# Minibinder contacts on a GCN5-related N-acetyltransferase

This site on a GCN5-related N-acetyltransferase from Betaproteobacteria posed a mixed chemical problem: its loops presented hydrophobic side chains next to amides and charged groups. A binder had to cover the nonpolar surface without depriving its polar neighbours of water or other partners. All structures and outcomes here are computed predictions, not assay results.

Target sequence: MILIKSWQDAQREAYPIRKLVFIEEQGVPEEMELDVFDPLAQHALAYLDSQCIGTARLLAPSRTTGRIGRMAVLPQYRKQGHGGRLLRALLEQGQSKGITQFELHAQLSAIPFYEQLGFIAQGATYDEAGIAHRDMILSI

Starting binder, 68 residues in four helices: QPLSDNELFWGNPDEAADLVARMEAMSKEDKHRLARLANELAPKISFAEMLEVIREFLEEAEERRRQQ

The two are predicted to dock like this:
């Protein structure tokens, strides 16, 4: 089950997952993980048996552009389609509100996952938080 | 029809874009200070109250920058 919530409603379930995945597992500094945009974003939460097991975020920096980020699934629930369900829910929500272009910064290992949903990698590889990334865009 | 939190997010797209741009322009220190404040307040205040906190923080940060 996927629910989309404000930061006020999502924080208690989303932030612990992000802390575990990004800060503890990947070594992202807290100051880079905790960011100012969470209160202005929509947060997708994936549930299994009433447990939140994953999250993702949609920010709208303009009327027609959506920025996907903070995709995280607990290690024991990965490769079971939860990431795809999170992403599709955010794409549907953004599209229903007028978003025509979605963008994200993909870790290199995640590019095939986003390509299956129609994202196209563009530009050069760059470092973000010590991890190689590329920009990816979906136009609808 | 009752308004949802999603409708509150999308109800002012020009303001949302303005806030995002102004937040991106803040120093790293101010971004971190606001992020921590917002994270502490999120379970305690409404979305409308959160927007006001953000607006006030941005105005104060921008005033400090103009005085430099």
């Amino acid at each position: 089950m996927i629910l989309i919530k404000s930061w006020q409603d999502a924080q208690r379930e989303a932030y612990p997952i992000r802390k575990l995945v990004f800060i503890e597992e990947q070594g992202v500094p807290e100051e880079m993980e905790l960011d100012v945009f969470d209160p202005l974003a929509q947060h997708a939460l994936a549930y299994l048996d009433s447990q939140c097991i994953g999250t993702a975020r949609l920010l709208a920096p303009s009327r027609t552009t959506g920025r996907i980020g903070r995709m995280a699934v607990l290690p024991q629930y990965r490769k079971q389609g939860h990431g795809g369900r999170l992403l599709r829910a955010l794409l549907e929500q953004g599209q229903s509100k007028g978003i025509t272009q979605f963008e994200l910064h993909a870790q290199l290992s995640a590019i095939p996952f986003y390509e299956q949903l129609g994202f196209i990698a563009q530009g050069a590889t760059y470092d973000e938080a010590g991890i190689a990334h590329r920009d990816m865009i979906l136009s609808i | 029809q009752p308004l949802s939190d999603n409708e509150l997010f999308w109800g002012n797209p020009d303001e949302a874009a303005d806030l995002v741009a102004r937040m991106e322009a803040m120093s790293k220190e101010d971004k971190h200070r606001l992020a921590r404040l917002a994270n502490e307040l999120a379970p305690k205040i409404s979305f409308a109250e959160m927007l006001e906190v953000i607006r006030e923080f941005l105005e104060e940060a921008e005033e400090r920058r103009r005085q430099q």

Each step edited the binder and was compared with the working design, the best one up to that point.

## Helix 3 and the flanking contacts

Step 1 put leucine in place of Ala35 and glutamine in place of Pro43. Relative to the working design, these edits greatly weakened the predicted association. Ala35 had rested against target Leu34, Asp35 and Val36, whereas leucine missed Val36. Gln43 hydrogen-bonded to the backbone of target Gln8, but binder Asn39 lost its hold on target Gln11 and Leu34. Either edit may have unsettled the helix.

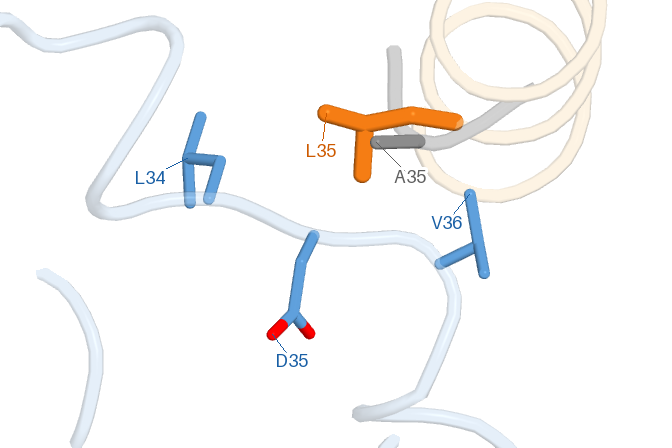
Leucine (orange) in place of Ala35 (gray), with target Leu34, Asp35 and Val36 in blue. In every panel, a dashed line is a polar contact in that particular model; the discussion ignores those that don't recur across predictions.

In step 2, with asparagine in place of Asp5, leucine in place of Ala35 and glutamine in place of Arg36, modelled binding came out far weaker. Position 5 remained free, Leu35 kept alanine's partners, and Gln36 lost light contact with target Glu30 and Leu34. Binder Asn39 again lost contacts with target Gln11 and Leu34, suggesting that bulk at 35 disturbed the next helical turn.

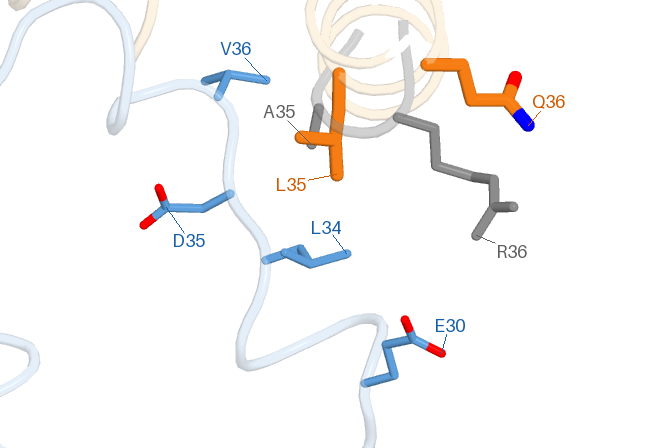
Leucine in place of Ala35 and glutamine in place of Arg36, with target Glu30 and Leu34 to Val36.

The step 3 variant, with arginine in place of Glu7, valine in place of Ala42 and tyrosine in place of Met50, was expected to bind much more weakly. Arg7 grazed target Gln42, and Tyr50 stayed on target Pro39. Where alanine had made only light contact, Val42 pressed against target Trp7, Gln8 and Pro39. The binder shifted, perhaps to accommodate the larger side chains, and its Asn39 lost a backbone hydrogen bond with target Gln11.

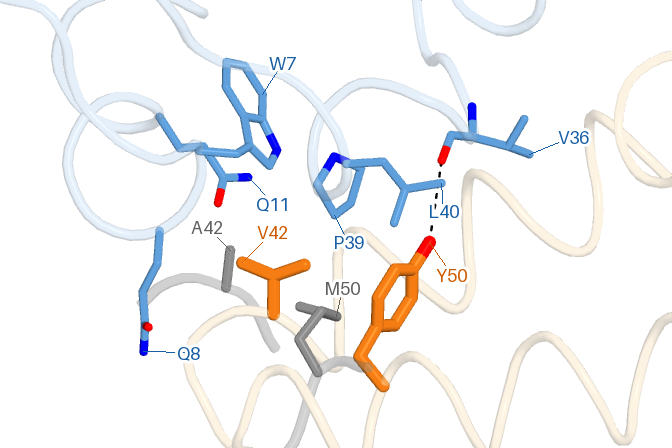
Valine in place of Ala42 and tyrosine in place of Met50, with target Trp7, Gln8 and Pro39.

Step 4 put lysine in place of Glu24, isoleucine in place of Leu34 and glycine in place of Ala42. Together they sharply weakened the computed association. Glu24 had lain against target Phe37 and formed a salt bridge with target Arg67; lysine set a positive charge beside that arginine. The other edited positions kept their contacts, so repulsion was a likely cause, although glycine could also have destabilized helix 3.

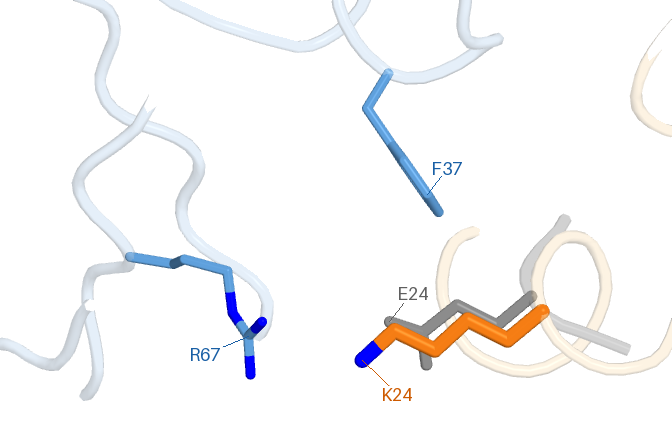
Lysine in place of Glu24, with target Phe37 and Arg67.

In step 5, with valine in place of Asp14, aspartate in place of Ala42 and glycine in place of Pro43, predicted binding came out far weaker. Valine could not keep the salt bridge to target Arg63. Asp42 settled against target Gln11, Gly43 made no lasting contact, and the binder moved, costing its Asn39 a backbone hydrogen bond. Both the lost charge pair and the movement may have mattered.

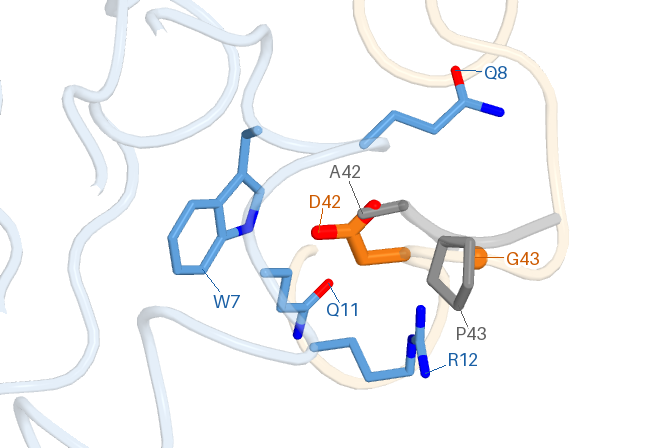
Aspartate in place of Ala42 and glycine in place of Pro43, with target Trp7, Gln8, Gln11 and Arg12.

The step 6 variant, with proline in place of Lys31 and alanine in place of Phe47, was expected to bind much more weakly. Position 31 loosened against target Val36, and position 47 lost a glancing contact with target Pro39. These small changes hardly explained so large a drop. Proline, which lacks a backbone amide hydrogen, may have distorted helix 3.

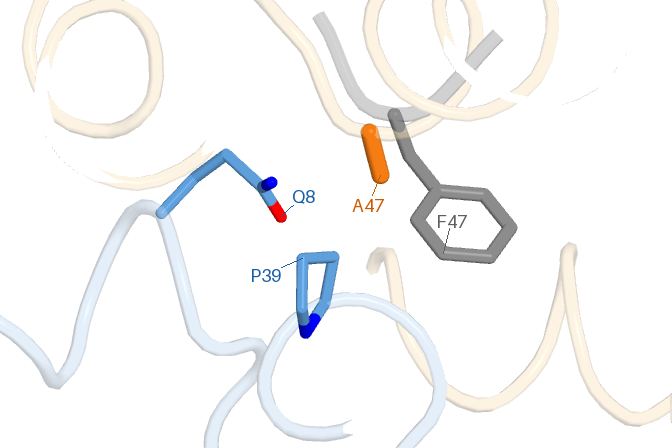
Alanine in place of Phe47, with target Gln8 and Pro39.

## The hydrophobic patch and its neighbouring helix

Step 7 put isoleucine in place of Val20 and leucine in place of Ile54. Relative to the working design, still the starting sequence, the pair strengthened the predicted association and was carried forward. Ile20 met the same target Phe37, Leu59 and Pro61, while Leu54 kept target Leu40 but left Pro39. The extra carbon at 20 plausibly filled the patch better, though neither edit was tested alone.

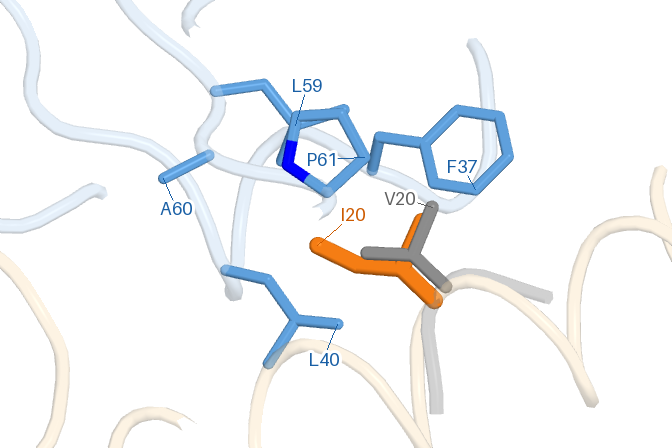
Isoleucine in place of Val20, with target Phe37, Leu59 and Pro61.

In step 8, with aspartate in place of Glu7 and histidine in place of Pro43, computed binding came out about equal to that of the working design, which was retained. Position 7 no longer placed its charge near target Asp9, and His43 hydrogen-bonded to target Gln11 and Arg12, but binder Ala42 lost its packing against target Gln8. Surface hydrogen bonds compete with water, which may have limited their value.

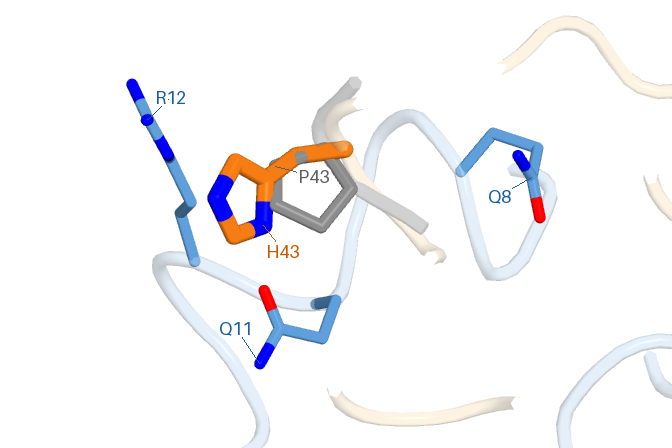
Histidine in place of Pro43, with target Gln8, Gln11 and Arg12.

The step 9 variant, with glutamine in place of Ile20 and proline in place of Met50, was expected to bind far more weakly. It could not be placed reliably on the target, leaving its contacts unknown. A polar amide would presumably suit target Phe37, Leu59 and Pro61 poorly, and proline could have disrupted helix 4 where methionine had met target Gln8 and Pro39.

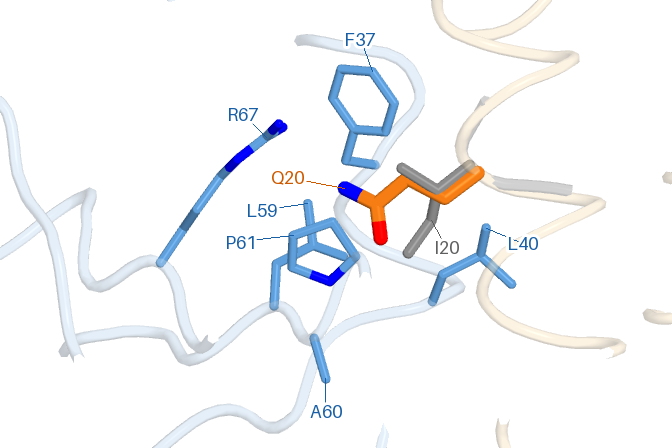
Glutamine in place of Ile20, overlaid on the earlier design's pose, with target Phe37, Leu59 and Pro61.

Step 10 put tryptophan in place of Phe9 and glutamate in place of Ala35. The edits weakened the modelled association. Trp9 kept target Gln42 and also reached Leu58, Ala60 and Ile99. Glu35, however, lost target Val36 and lay against the like-charged target Asp35, while binder Asn39 came off target Leu34. A poor fit at 35 may have masked any benefit of the larger ring.

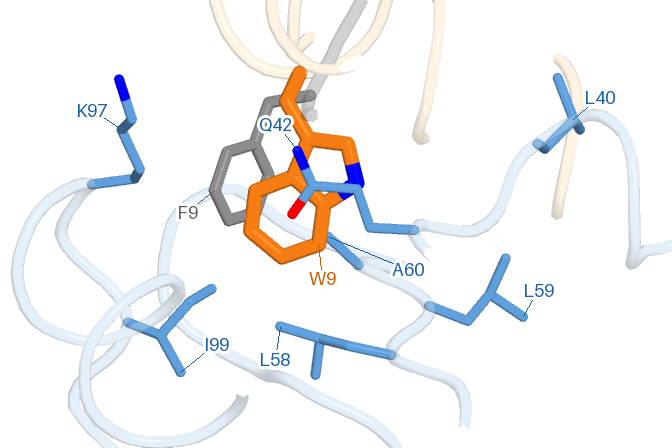
Tryptophan in place of Phe9, with target Gln42, Leu58, Ala60 and Ile99.

In step 11, with valine in place of Ile20, glycine in place of Pro43 and leucine in place of Ala48, predicted binding came out weaker. Valine met the same partners with less bulk, and position 48 remained off the target. Gly43 traded packing against target Arg12 for a backbone hydrogen bond to target Gln8, against which binder Ala42 no longer packed. Looser packing at either site could have been responsible.

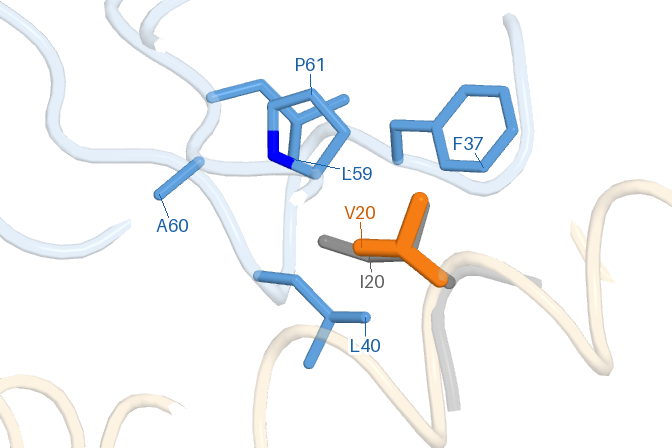
Valine in place of Ile20, with target Phe37, Leu59 and Pro61.

The step 12 variant, with alanine in place of Asp14 and leucine in place of both Asn39 and Ala42, was expected to bind much more weakly. No dependable model of the complex emerged. The new side chains could supply neither the salt bridge to target Arg63 nor the hydrogen bond to target Gln11, and Leu42 may have crowded target Trp7 and Gln8.

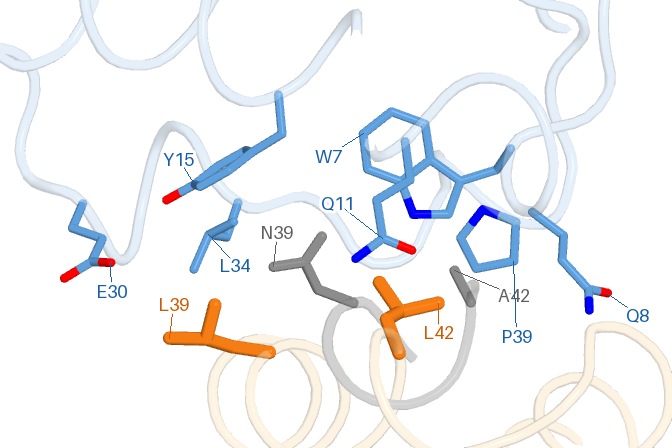
Leucine in place of Asn39 and Ala42, with target Trp7, Gln8, Gln11 and Leu34.

Step 13 put isoleucine in place of Met23, leucine in place of Met26 and glycine in place of Pro43. These edits greatly weakened the computed association. The shorter Ile23 kept target Val36 and Phe37 but missed Leu40. Target Val36 lost binder Lys31 and a light touch from loop position 26, while binder positions 42 and 43 loosened against target Gln8 and Arg12. Several small losses may have added up.

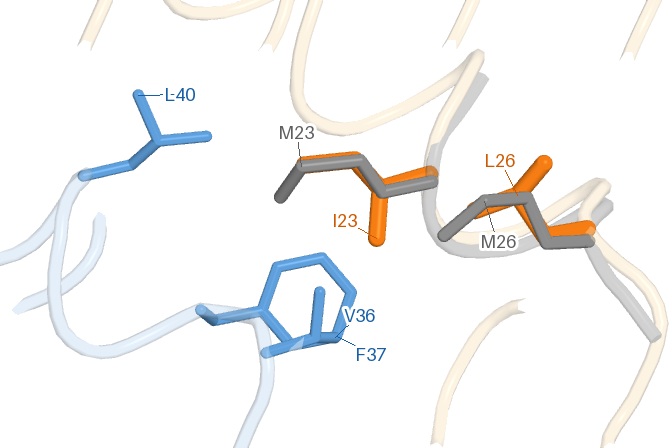
Isoleucine in place of Met23 and leucine in place of Met26, with target Val36, Phe37 and Leu40.

In step 14, with valine in place of Ile20, leucine in place of Met26 and glycine in place of Pro43, modelled binding came out weaker. Positions 20, 42 and 43 behaved as in step 11, and Leu26 lost touch with the target. The drop was smaller than in step 13, suggesting that alongside Leu26 and Gly43, valine at 20 cost less than isoleucine at 23.

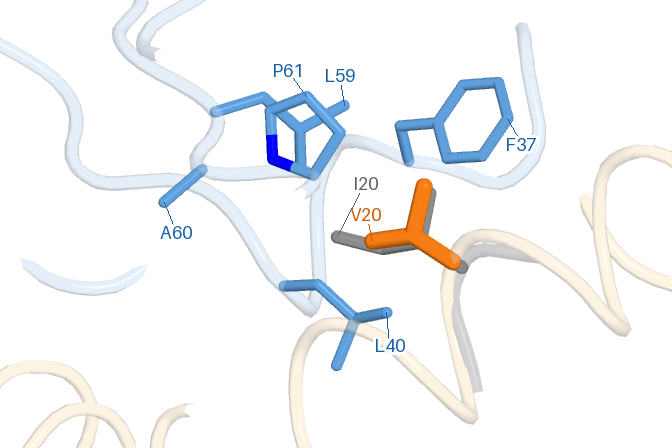
Valine in place of Ile20, beside target Phe37, Leu40 and Leu59 to Pro61.

## Helices 1 and 2 and the polar rim

The step 15 variant, with aspartate in place of Asn6, isoleucine in place of Ala16 and arginine in place of Leu37, was expected to bind more strongly and became the working design. None of these positions had held a lasting contact in the previous working design. Now Asp6 formed a salt bridge with target Lys97 and Ile16 lay against target Leu40, while Arg37 stayed clear. Binder Asn39 also gained a hydrogen bond to target Trp7. Any of these additions could have helped.

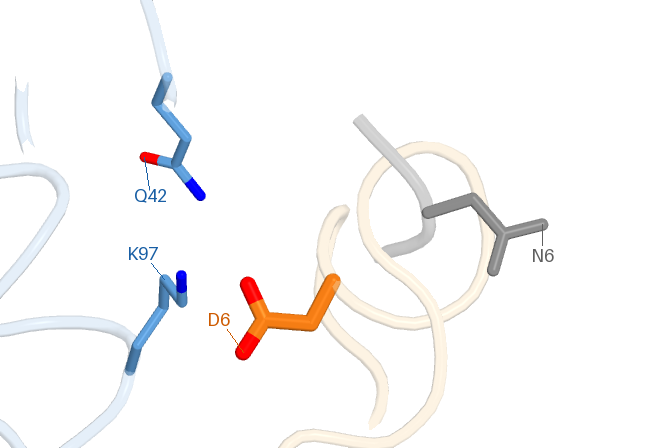
Aspartate in place of Asn6, with target Gln42 and Lys97 and the old binder overlaid on the new pose.

Step 16 put phenylalanine in place of Glu15, isoleucine in place of Met23 and isoleucine in place of Leu54. Relative to the working design, they strengthened the predicted association, and all were kept. Phe15 stayed off the target, Ile23 again missed target Leu40, and Ile54 retained it. Binder Asp5 gained a hydrogen bond to target Ser6 but approached target Asp9, and binder Asp6 lost its salt bridge. The contacts did not explain the gain; the contrast with step 13 suggested that the edits accompanying Ile23 mattered.

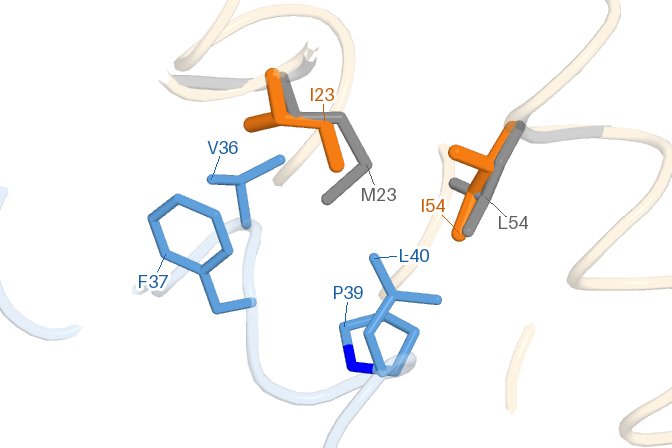
Isoleucine in place of Met23 and Leu54, with target Val36, Phe37, Pro39 and Leu40.

In step 17, with asparagine in place of Asp6, histidine in place of Ile16 and alanine in place of Glu24, computed binding came out weaker. Position 6 lost hydrogen bonds to target Gln42 and Gln93, and His16 only grazed target Leu40, much as isoleucine had by then. Ala24 gave up the salt bridge to target Arg67 and most contact with target Phe37. As in step 4, losing this glutamate probably contributed.

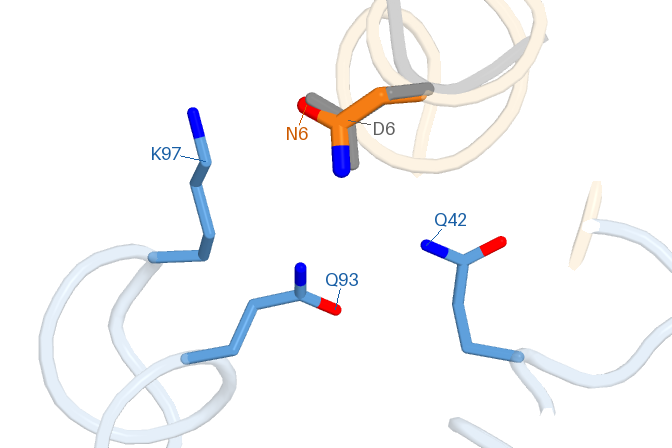
Asparagine in place of Asp6, with target Gln42, Gln93 and Lys97.

## The whole interface

The best design came from step 16 and was predicted to bind far more strongly than the starting binder. It carried Asp6, Phe15, Ile16, Ile20, Ile23 and Arg37, with position 54 back at its original isoleucine.

Final sequence: QPLSDDELFWGNPDFIADLIARIEAMSKEDKHRLARRANELAPKISFAEMLEVIREFLEEAEERRRQQ

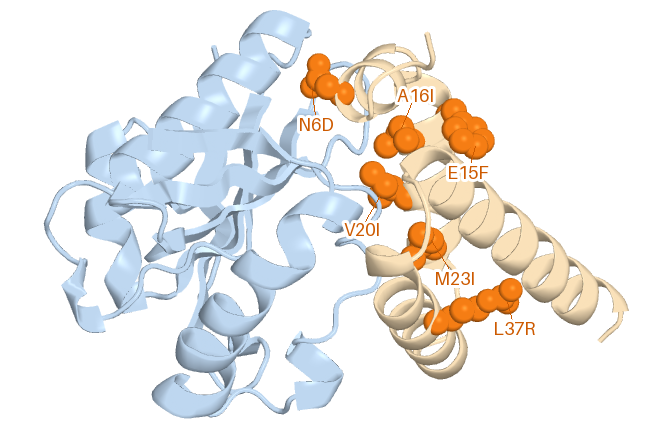
The final complex, with the target pale blue, the binder pale orange and side chains that differ from the start as orange spheres.

Because edits always came in groups, preferences at single positions remain inferences. The predictions favored a nonpolar binder face, formed by Leu19, Ile20, Ile23, Leu34, Met50 and Ile54, over target Val36, Phe37, Pro39, Leu40, Leu59 and Pro61. Aromatic binder residues Phe9 and Trp10 extended it around target Gln42 and Leu58.

At the rim, the favored designs paired binder Asp14 with target Arg63, binder Glu24 with target Arg67, and binder Asp6 with target Gln42 and Gln93 or with Lys97. On helix 3 they kept small alanines at 35 and 42, Pro43, and the Asn39 amide facing target Gln11. The predictions argued against bulk or charge at 35 and 42, a polar residue at 20, glycine at 43, new prolines within helices, and removing the acids that met the target's arginines.